Interviewer: What surface does this minibinder cover on its target, the Bacteroidota protein YhfA?

Target: MKVELKRVDNAFHFEAVGAAGVPVNIDANPEVGGNNAGARPMEMILMGLGGCSAIDITLILKKQKQEITDFRIHIDGDREANATPAVFTNIRIHYALSGNLDEQKVKRAIDLSMDKYCSVTAILNKTAQISYTFSINAVSVEV

Starting binder: SERYRELRRNARTVEDYEAAFDQIYEEEGDDYALKDGLLDVIYDEEGEETDEAEEGFDRFMARHQ

The predicted pose of the binder on its target:
Amino acid sequence: MKVELKRVDNAFHFEAVGAAGVPVNIDANPEVGGNNAGARPMEMILMGLGGCSAIDITLILKKQKQEITDFRIHIDGDREANATPAVFTNIRIHYALSGNLDEQKVKRAIDLSMDKYCSVTAILNKTAQISYTFSINAVSVEV
Amino acid sequence: SERYRELRRNARTVEDYEAAFDQIYEEEGDDYALKDGLLDVIYDEEGEETDEAEEGFDRFMARHQ
């Protein structure tokens, strides 16, 4: 796997491309001289976690004959206090699904991704505790 | 693929499922092609997973951790 980043302003705005050639924007906070023209690097770590698990879950739900009508993910993470560098120590994920879905099949799809398939989870689990919750049609399901 | 779904249809024991997963693991080099192929064995045409498929997959994954 290969990626290329290019600085595109005179500050901290970078464009990044991978295999698809579709650019992703990276920038710093204005308080440190950035232009807020893209995601922060640490936000992209959480985006990678959400995206990797979302693709797994979508594929698994398709194999389970479960059809989703909407799929949203909320991720929130805590970093080490008083450390430099400060890594994530706790990450909480909420999977908000809509559709005529079986609760147990949805739980199985998420568990299969989190426990077996998701490489980003396997990486982040080395230094962070990752937990999740999910809802079906805005009704939260205890995990 | 249809070939991987045939492996599932012929699988009866935990060991049959484990062998099917090993075959897919040896054949597929792309990460998502591997995941997709493994799921063709885990889930039947109704989207159901048997206890044998689940245990076979857990054994397969434990050998490749």

Designer: A mostly helical patch, where the target's L59, I60, L112 and Y117 offer hydrophobic surface among charged residues: D56, K63, K105, R108 and K116. The binder covers it with helices 3 and 4 and the loop between them. All structures and binding effects here are computed, not measured.

Interviewer: Starting from that baseline, are the binder changes K35Q, L39A and E49D a gain, loss or wash?

Designer: A large predicted loss, with no reliable pose. In the baseline, K35 pairs with target D56, L39 nestles against L59, I60, K63 and Y117, and E49 pairs with R108. Removing a charge and shortening two side chains could undermine all three sites.

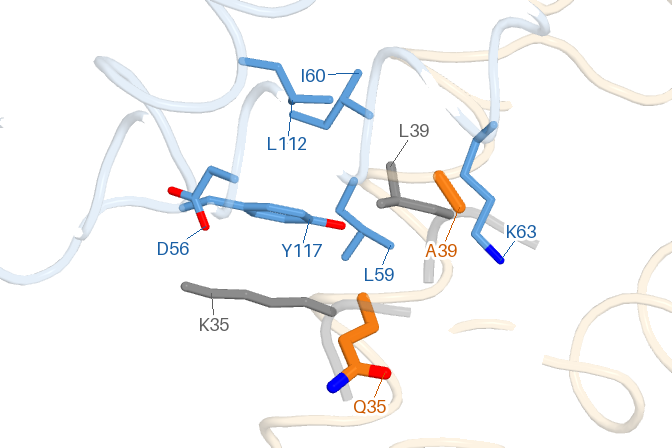
K35Q and L39A overlaid on the baseline pose near D56, I60 and Y117, with old side chains gray, new ones orange and target residues blue. The close-ups each come from a single predicted structure, whose polar contacts are dashed; the text goes by what most predictions agree on, which may be fewer bonds.

Interviewer: Do K35Y and D44E weaken or strengthen binding?

Designer: They sharply weaken predicted binding, leaving the placement uncertain. D44 only grazes target K63, so I suspect position 35, where tyrosine cannot form a salt bridge with D56.

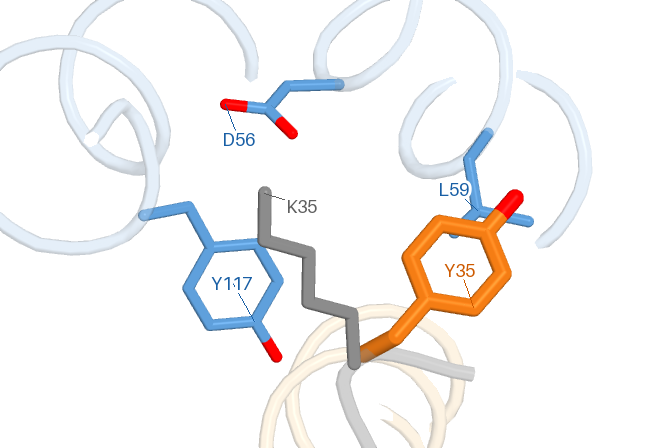
K35Y overlaid on the baseline pose beside target D56, L59 and Y117.

Interviewer: With L39Y and D44F, does the binder become less sticky?

Designer: Yes, far less in the prediction, and no dependable pose emerges. Tyrosine may be too bulky for leucine's site, though replacing a loop acid with phenylalanine could also hurt.

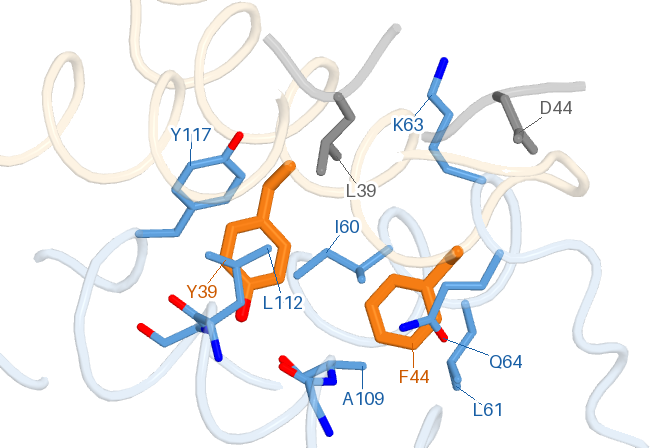
L39Y and D44F overlaid on the baseline pose near target I60, K63 and Y117.

Interviewer: Do G29S, F57H and M61F improve recognition?

Designer: Yes, predicted recognition improves, making this mutant the baseline. In helix 4, H57 gives up phenylalanine's contact with target L112 but hydrogen-bonds to Y117. F61 reaches Y117 as well as methionine's partner, K116. Binder L38 also meets Y117, while K35 loses one hydrogen bond to it. S29 makes no lasting contact. Fuller coverage of Y117 may explain the gain, though no change is isolated.

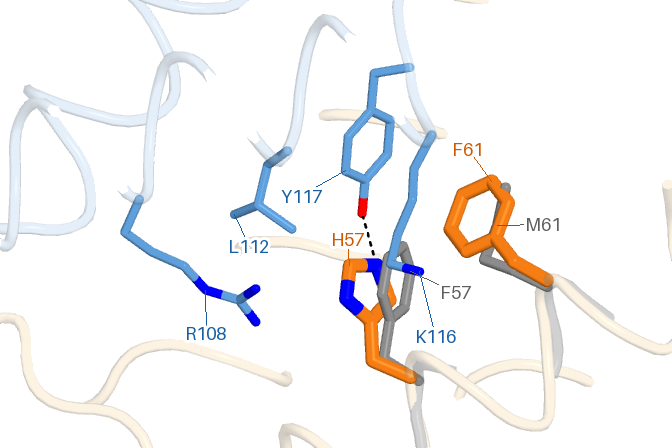
F57H and M61F beside target L112, K116 and Y117.

Interviewer: Say what F61Y does to the interaction.

Designer: Nothing notable; the predicted interaction holds, and F61 stays. Either ring lies against target K116 and Y117, so the hydroxyl seems to add little.

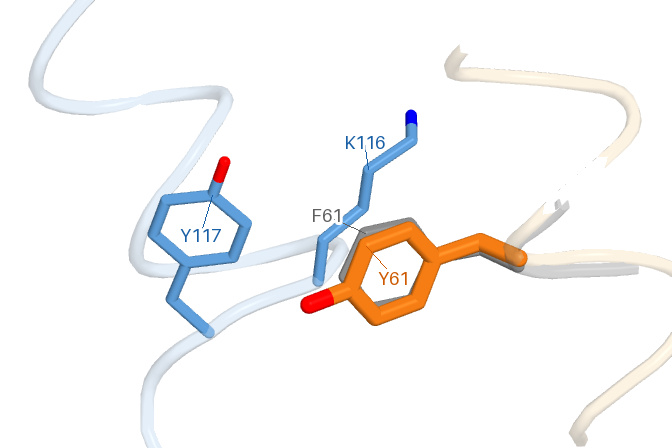
F61Y beside target K116 and Y117.

Interviewer: Does the binder bind better with E54R and G56A?

Designer: Yes, predicted binding is better, and both join the baseline. R54 rests against target R108 as glutamate did, now with like charges close together, which hardly explains a gain. A56 has no regular target contact, but alanine may steady helix 4. Elsewhere, K35 gains L59 and H57 gains L112, while L39 loses Y117.

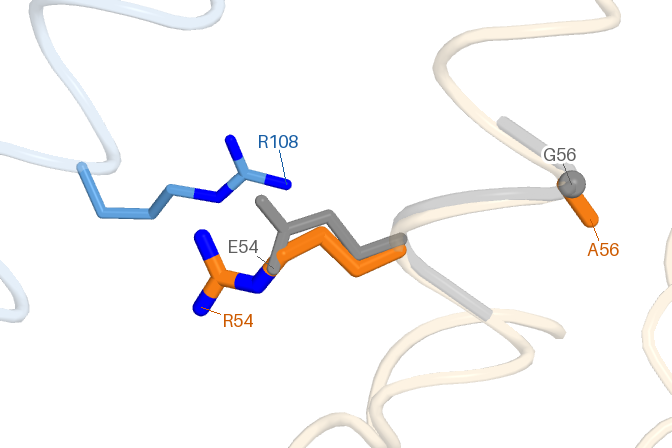
E54R and G56A near target R108.

Interviewer: D36N, L39I and D58E: gain, loss or wash?

Designer: A large computed loss. N36 forfeits the salt bridge to target K63, and I39 trades L59 for Y117. E58 keeps aspartate's bridge to K116, but H57 slips off L112 and K116. The lost charge and isoleucine's different branching are both plausible causes.

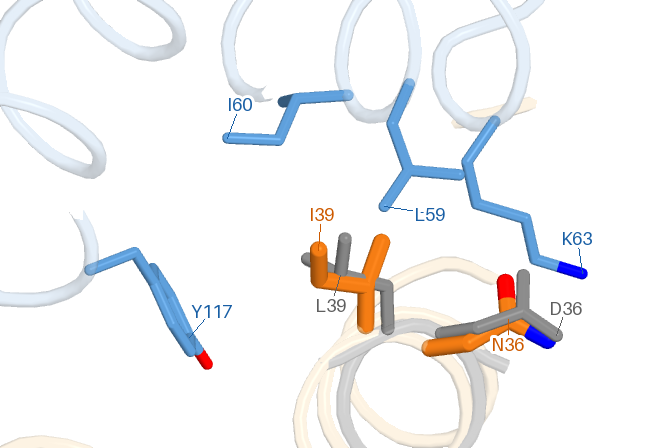
L39I and D36N beside target L59, I60, K63 and Y117.

Interviewer: Do E46S, E49A and F61I weaken or strengthen binding?

Designer: They weaken it in the prediction. A49 cannot pair with target R108, and I61 keeps K116 but loses Y117, suggesting that a ring fits better there. Position 46 remains at the fringe.

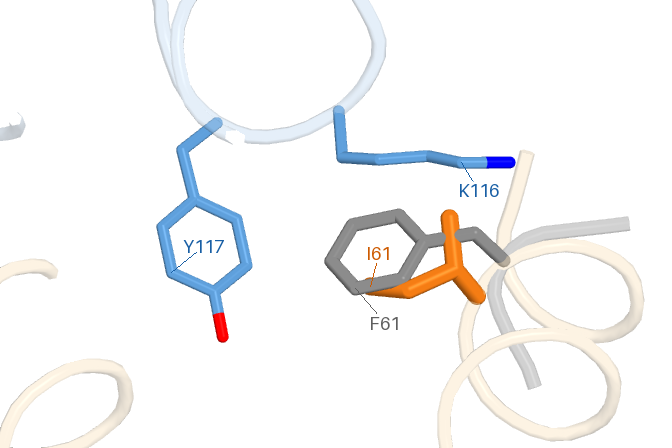
F61I beside target K116 and Y117.

Interviewer: Is the mutant with Y32N, E45R and E48V less sticky?

Designer: Yes, it is predicted to be. Small, polar N32 abandons tyrosine's contacts with target I55 and L59, and V48 loses the salt bridge to K105. Either could matter. R45, like glutamate, merely brushes K65.

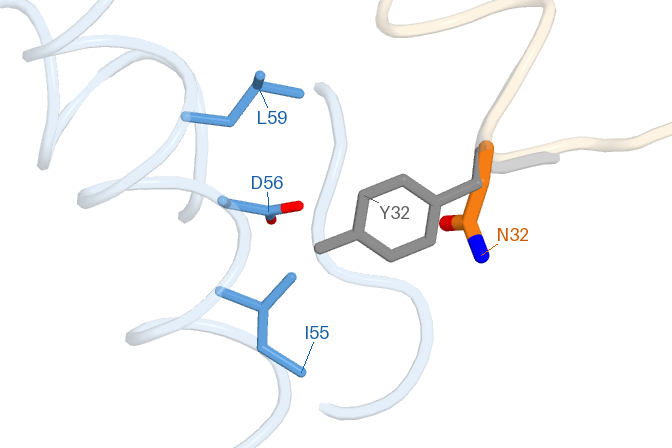
Y32N near target I55, D56 and L59.

Interviewer: Does R5K improve recognition?

Designer: No; predicted recognition is about the same, so R5 stays. This helix 1 position keeps its charge, and neither residue engages the target.

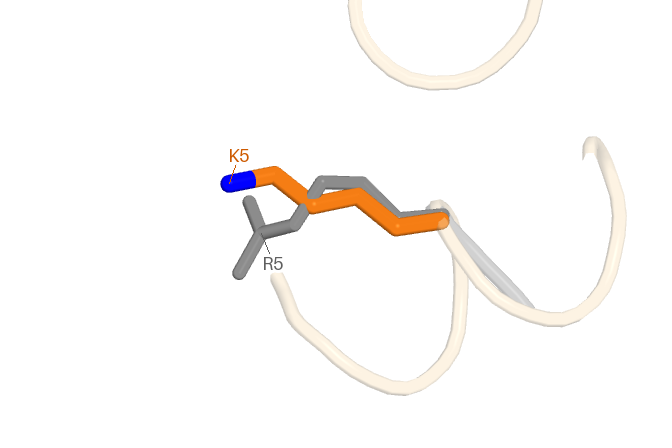
R5K, with no target residue near enough to draw.

Interviewer: What do K35F and Y43L do to the interaction?

Designer: They loosen the modelled interaction. F35 lies against target D56, L59, I60 and Y117 but forms no salt bridge. In the loop, L43 loses tyrosine's contact with I60 and its hydrogen bond to Q64. Hydrophobic contact apparently doesn't make up for those polar links.

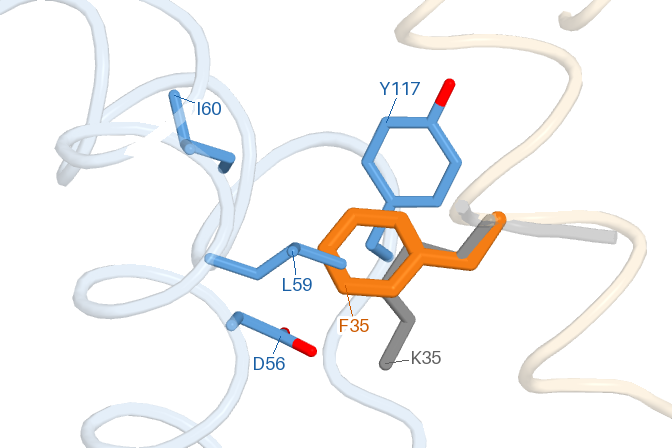
K35F beside target D56, L59, I60 and Y117.

Interviewer: Is binding better with L39M and F61Y?

Designer: No, it is predicted to be worse. M39 trades target L59 for Y117, while Y61 leaves Y117 and hydrogen-bonds to the D115 backbone. F61Y alone is neutral on an earlier baseline, so suspicion leans toward methionine fitting less snugly than leucine.

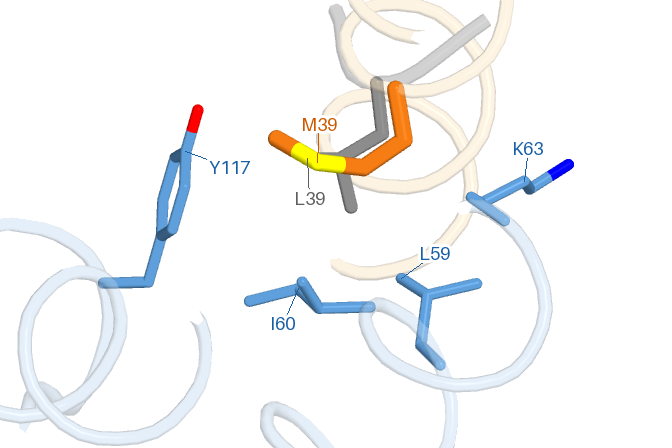
L39M beside target L59, I60, K63 and Y117.

Interviewer: Quick check on T50S: gain, loss or wash?

Designer: A predicted wash, and T50 stays. Neither residue holds a target contact from this loop position, so the methyl group seems dispensable.

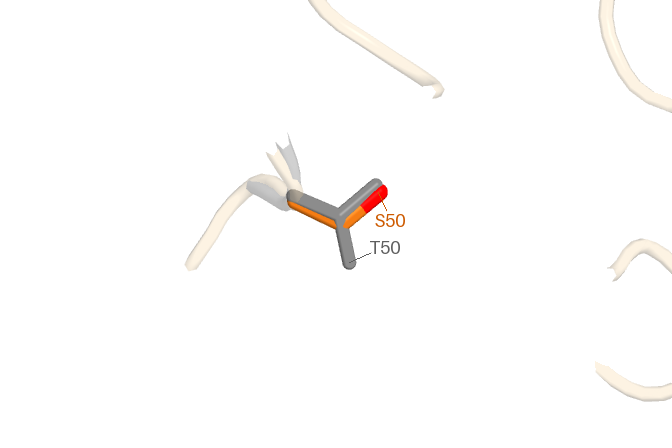
T50S, with no target residue within drawing range.

Interviewer: Does I42L weaken or strengthen binding?

Designer: It strengthens predicted binding and enters the baseline. The residue itself only skims the target, at Y117 before and L112 after. However, L39 regains Y117 and K35 hydrogen-bonds to that residue's backbone, while contacts from K35 to L59, R54 to R108 and H57 to L112 lapse. Leucine may help indirectly by reseating helix 3.

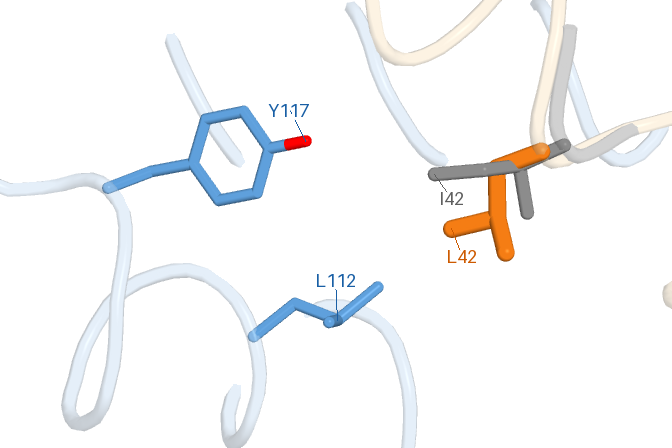
I42L near target L112 and Y117.

Interviewer: Does E49R make the binder less sticky?

Designer: Yes, less sticky by prediction. A salt bridge with target R108 becomes a meeting of positive charges. Binder G47 also loses its backbone hydrogen bond to K105, Y43 loses I60, and L38 loses Y117. As a lone change, this is good evidence that position 49 prefers its acid.

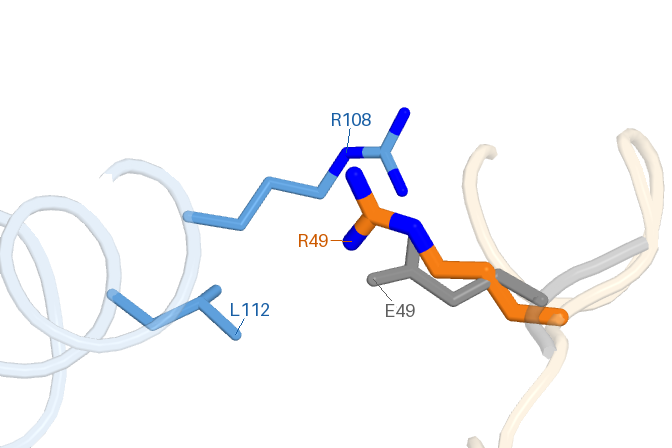
E49R beside target R108 and L112.

Interviewer: Do K35R, D40Q and E46K improve recognition?

Designer: No, computed recognition worsens. R35 preserves lysine's contacts with target D56 and Y117, but Q40 loses the salt bridge to K63. K46 puts a positive charge near K65 and K105, though contact stays faint. The reduced negative charge seems the likelier cause.

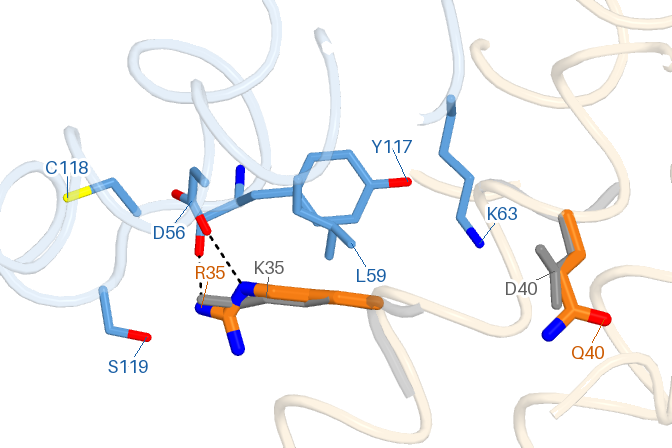
K35R and D40Q near target D56, K63 and Y117.

Interviewer: Say what E45S, G47S and E48D do to the interaction.

Designer: They loosen it in the prediction. S45 drops a faint contact with target K65. S47 exchanges glycine's hydrogen bond to K105 for one to the K63 backbone, and touches Q64 and K65. D48, perhaps too short, loses its bridge to K105, so the loop gives up both links to that lysine.

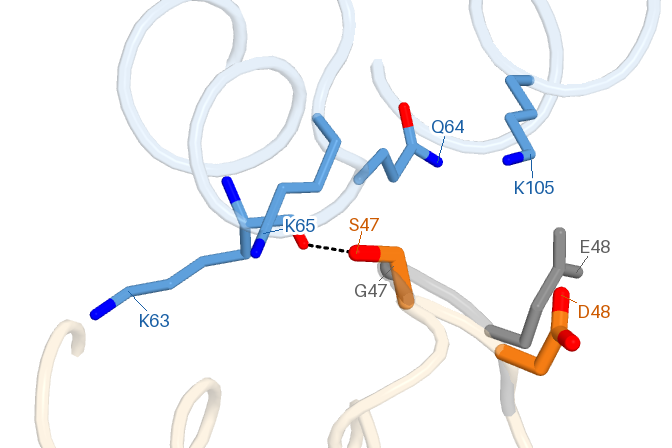
G47S and E48D near target K63, Q64, K65 and K105.

Interviewer: Which design comes out best overall?

Designer: The one carrying G29S, I42L, E54R, G56A, F57H and M61F. Its predicted binding is far better than the starting binder's, with a confidently modelled interface.

Final binder: SERYRELRRNARTVEDYEAAFDQIYEEESDDYALKDGLLDVLYDEEGEETDEAREAHDRFFARHQ

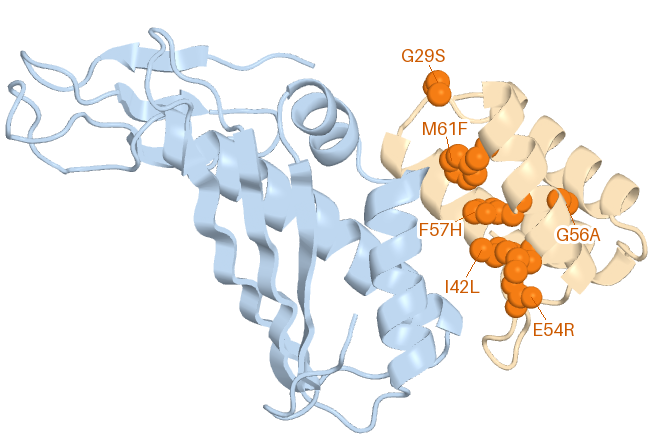
The final complex, with the target pale blue, the binder pale orange and changed side chains as orange spheres.

Interviewer: What does this target want from a binder?

Designer: The predictions favor a hydrophobic center ringed by matched charges. Binder L39 fits against target L59, I60, K63 and Y117, with L42 nearby. Y32 covers L59, and Y43 spans I60 and L112 while hydrogen-bonding to Q64. L38, H57 and an aromatic ring at 61 gather around Y117.

Around that center, they favor a positive residue at binder position 35 for target D56, and acids for the target's basic residues: D36 and D40 for K63, E48 for K105, E49 for R108, and D58 for K116. Glycine at 47 goes with a backbone hydrogen bond to K105.

They argue against replacing L39, removing the charge at 35, and neutralizing or reversing the acids that form those salt bridges, with the caution that most of this evidence comes from mutants carrying several changes.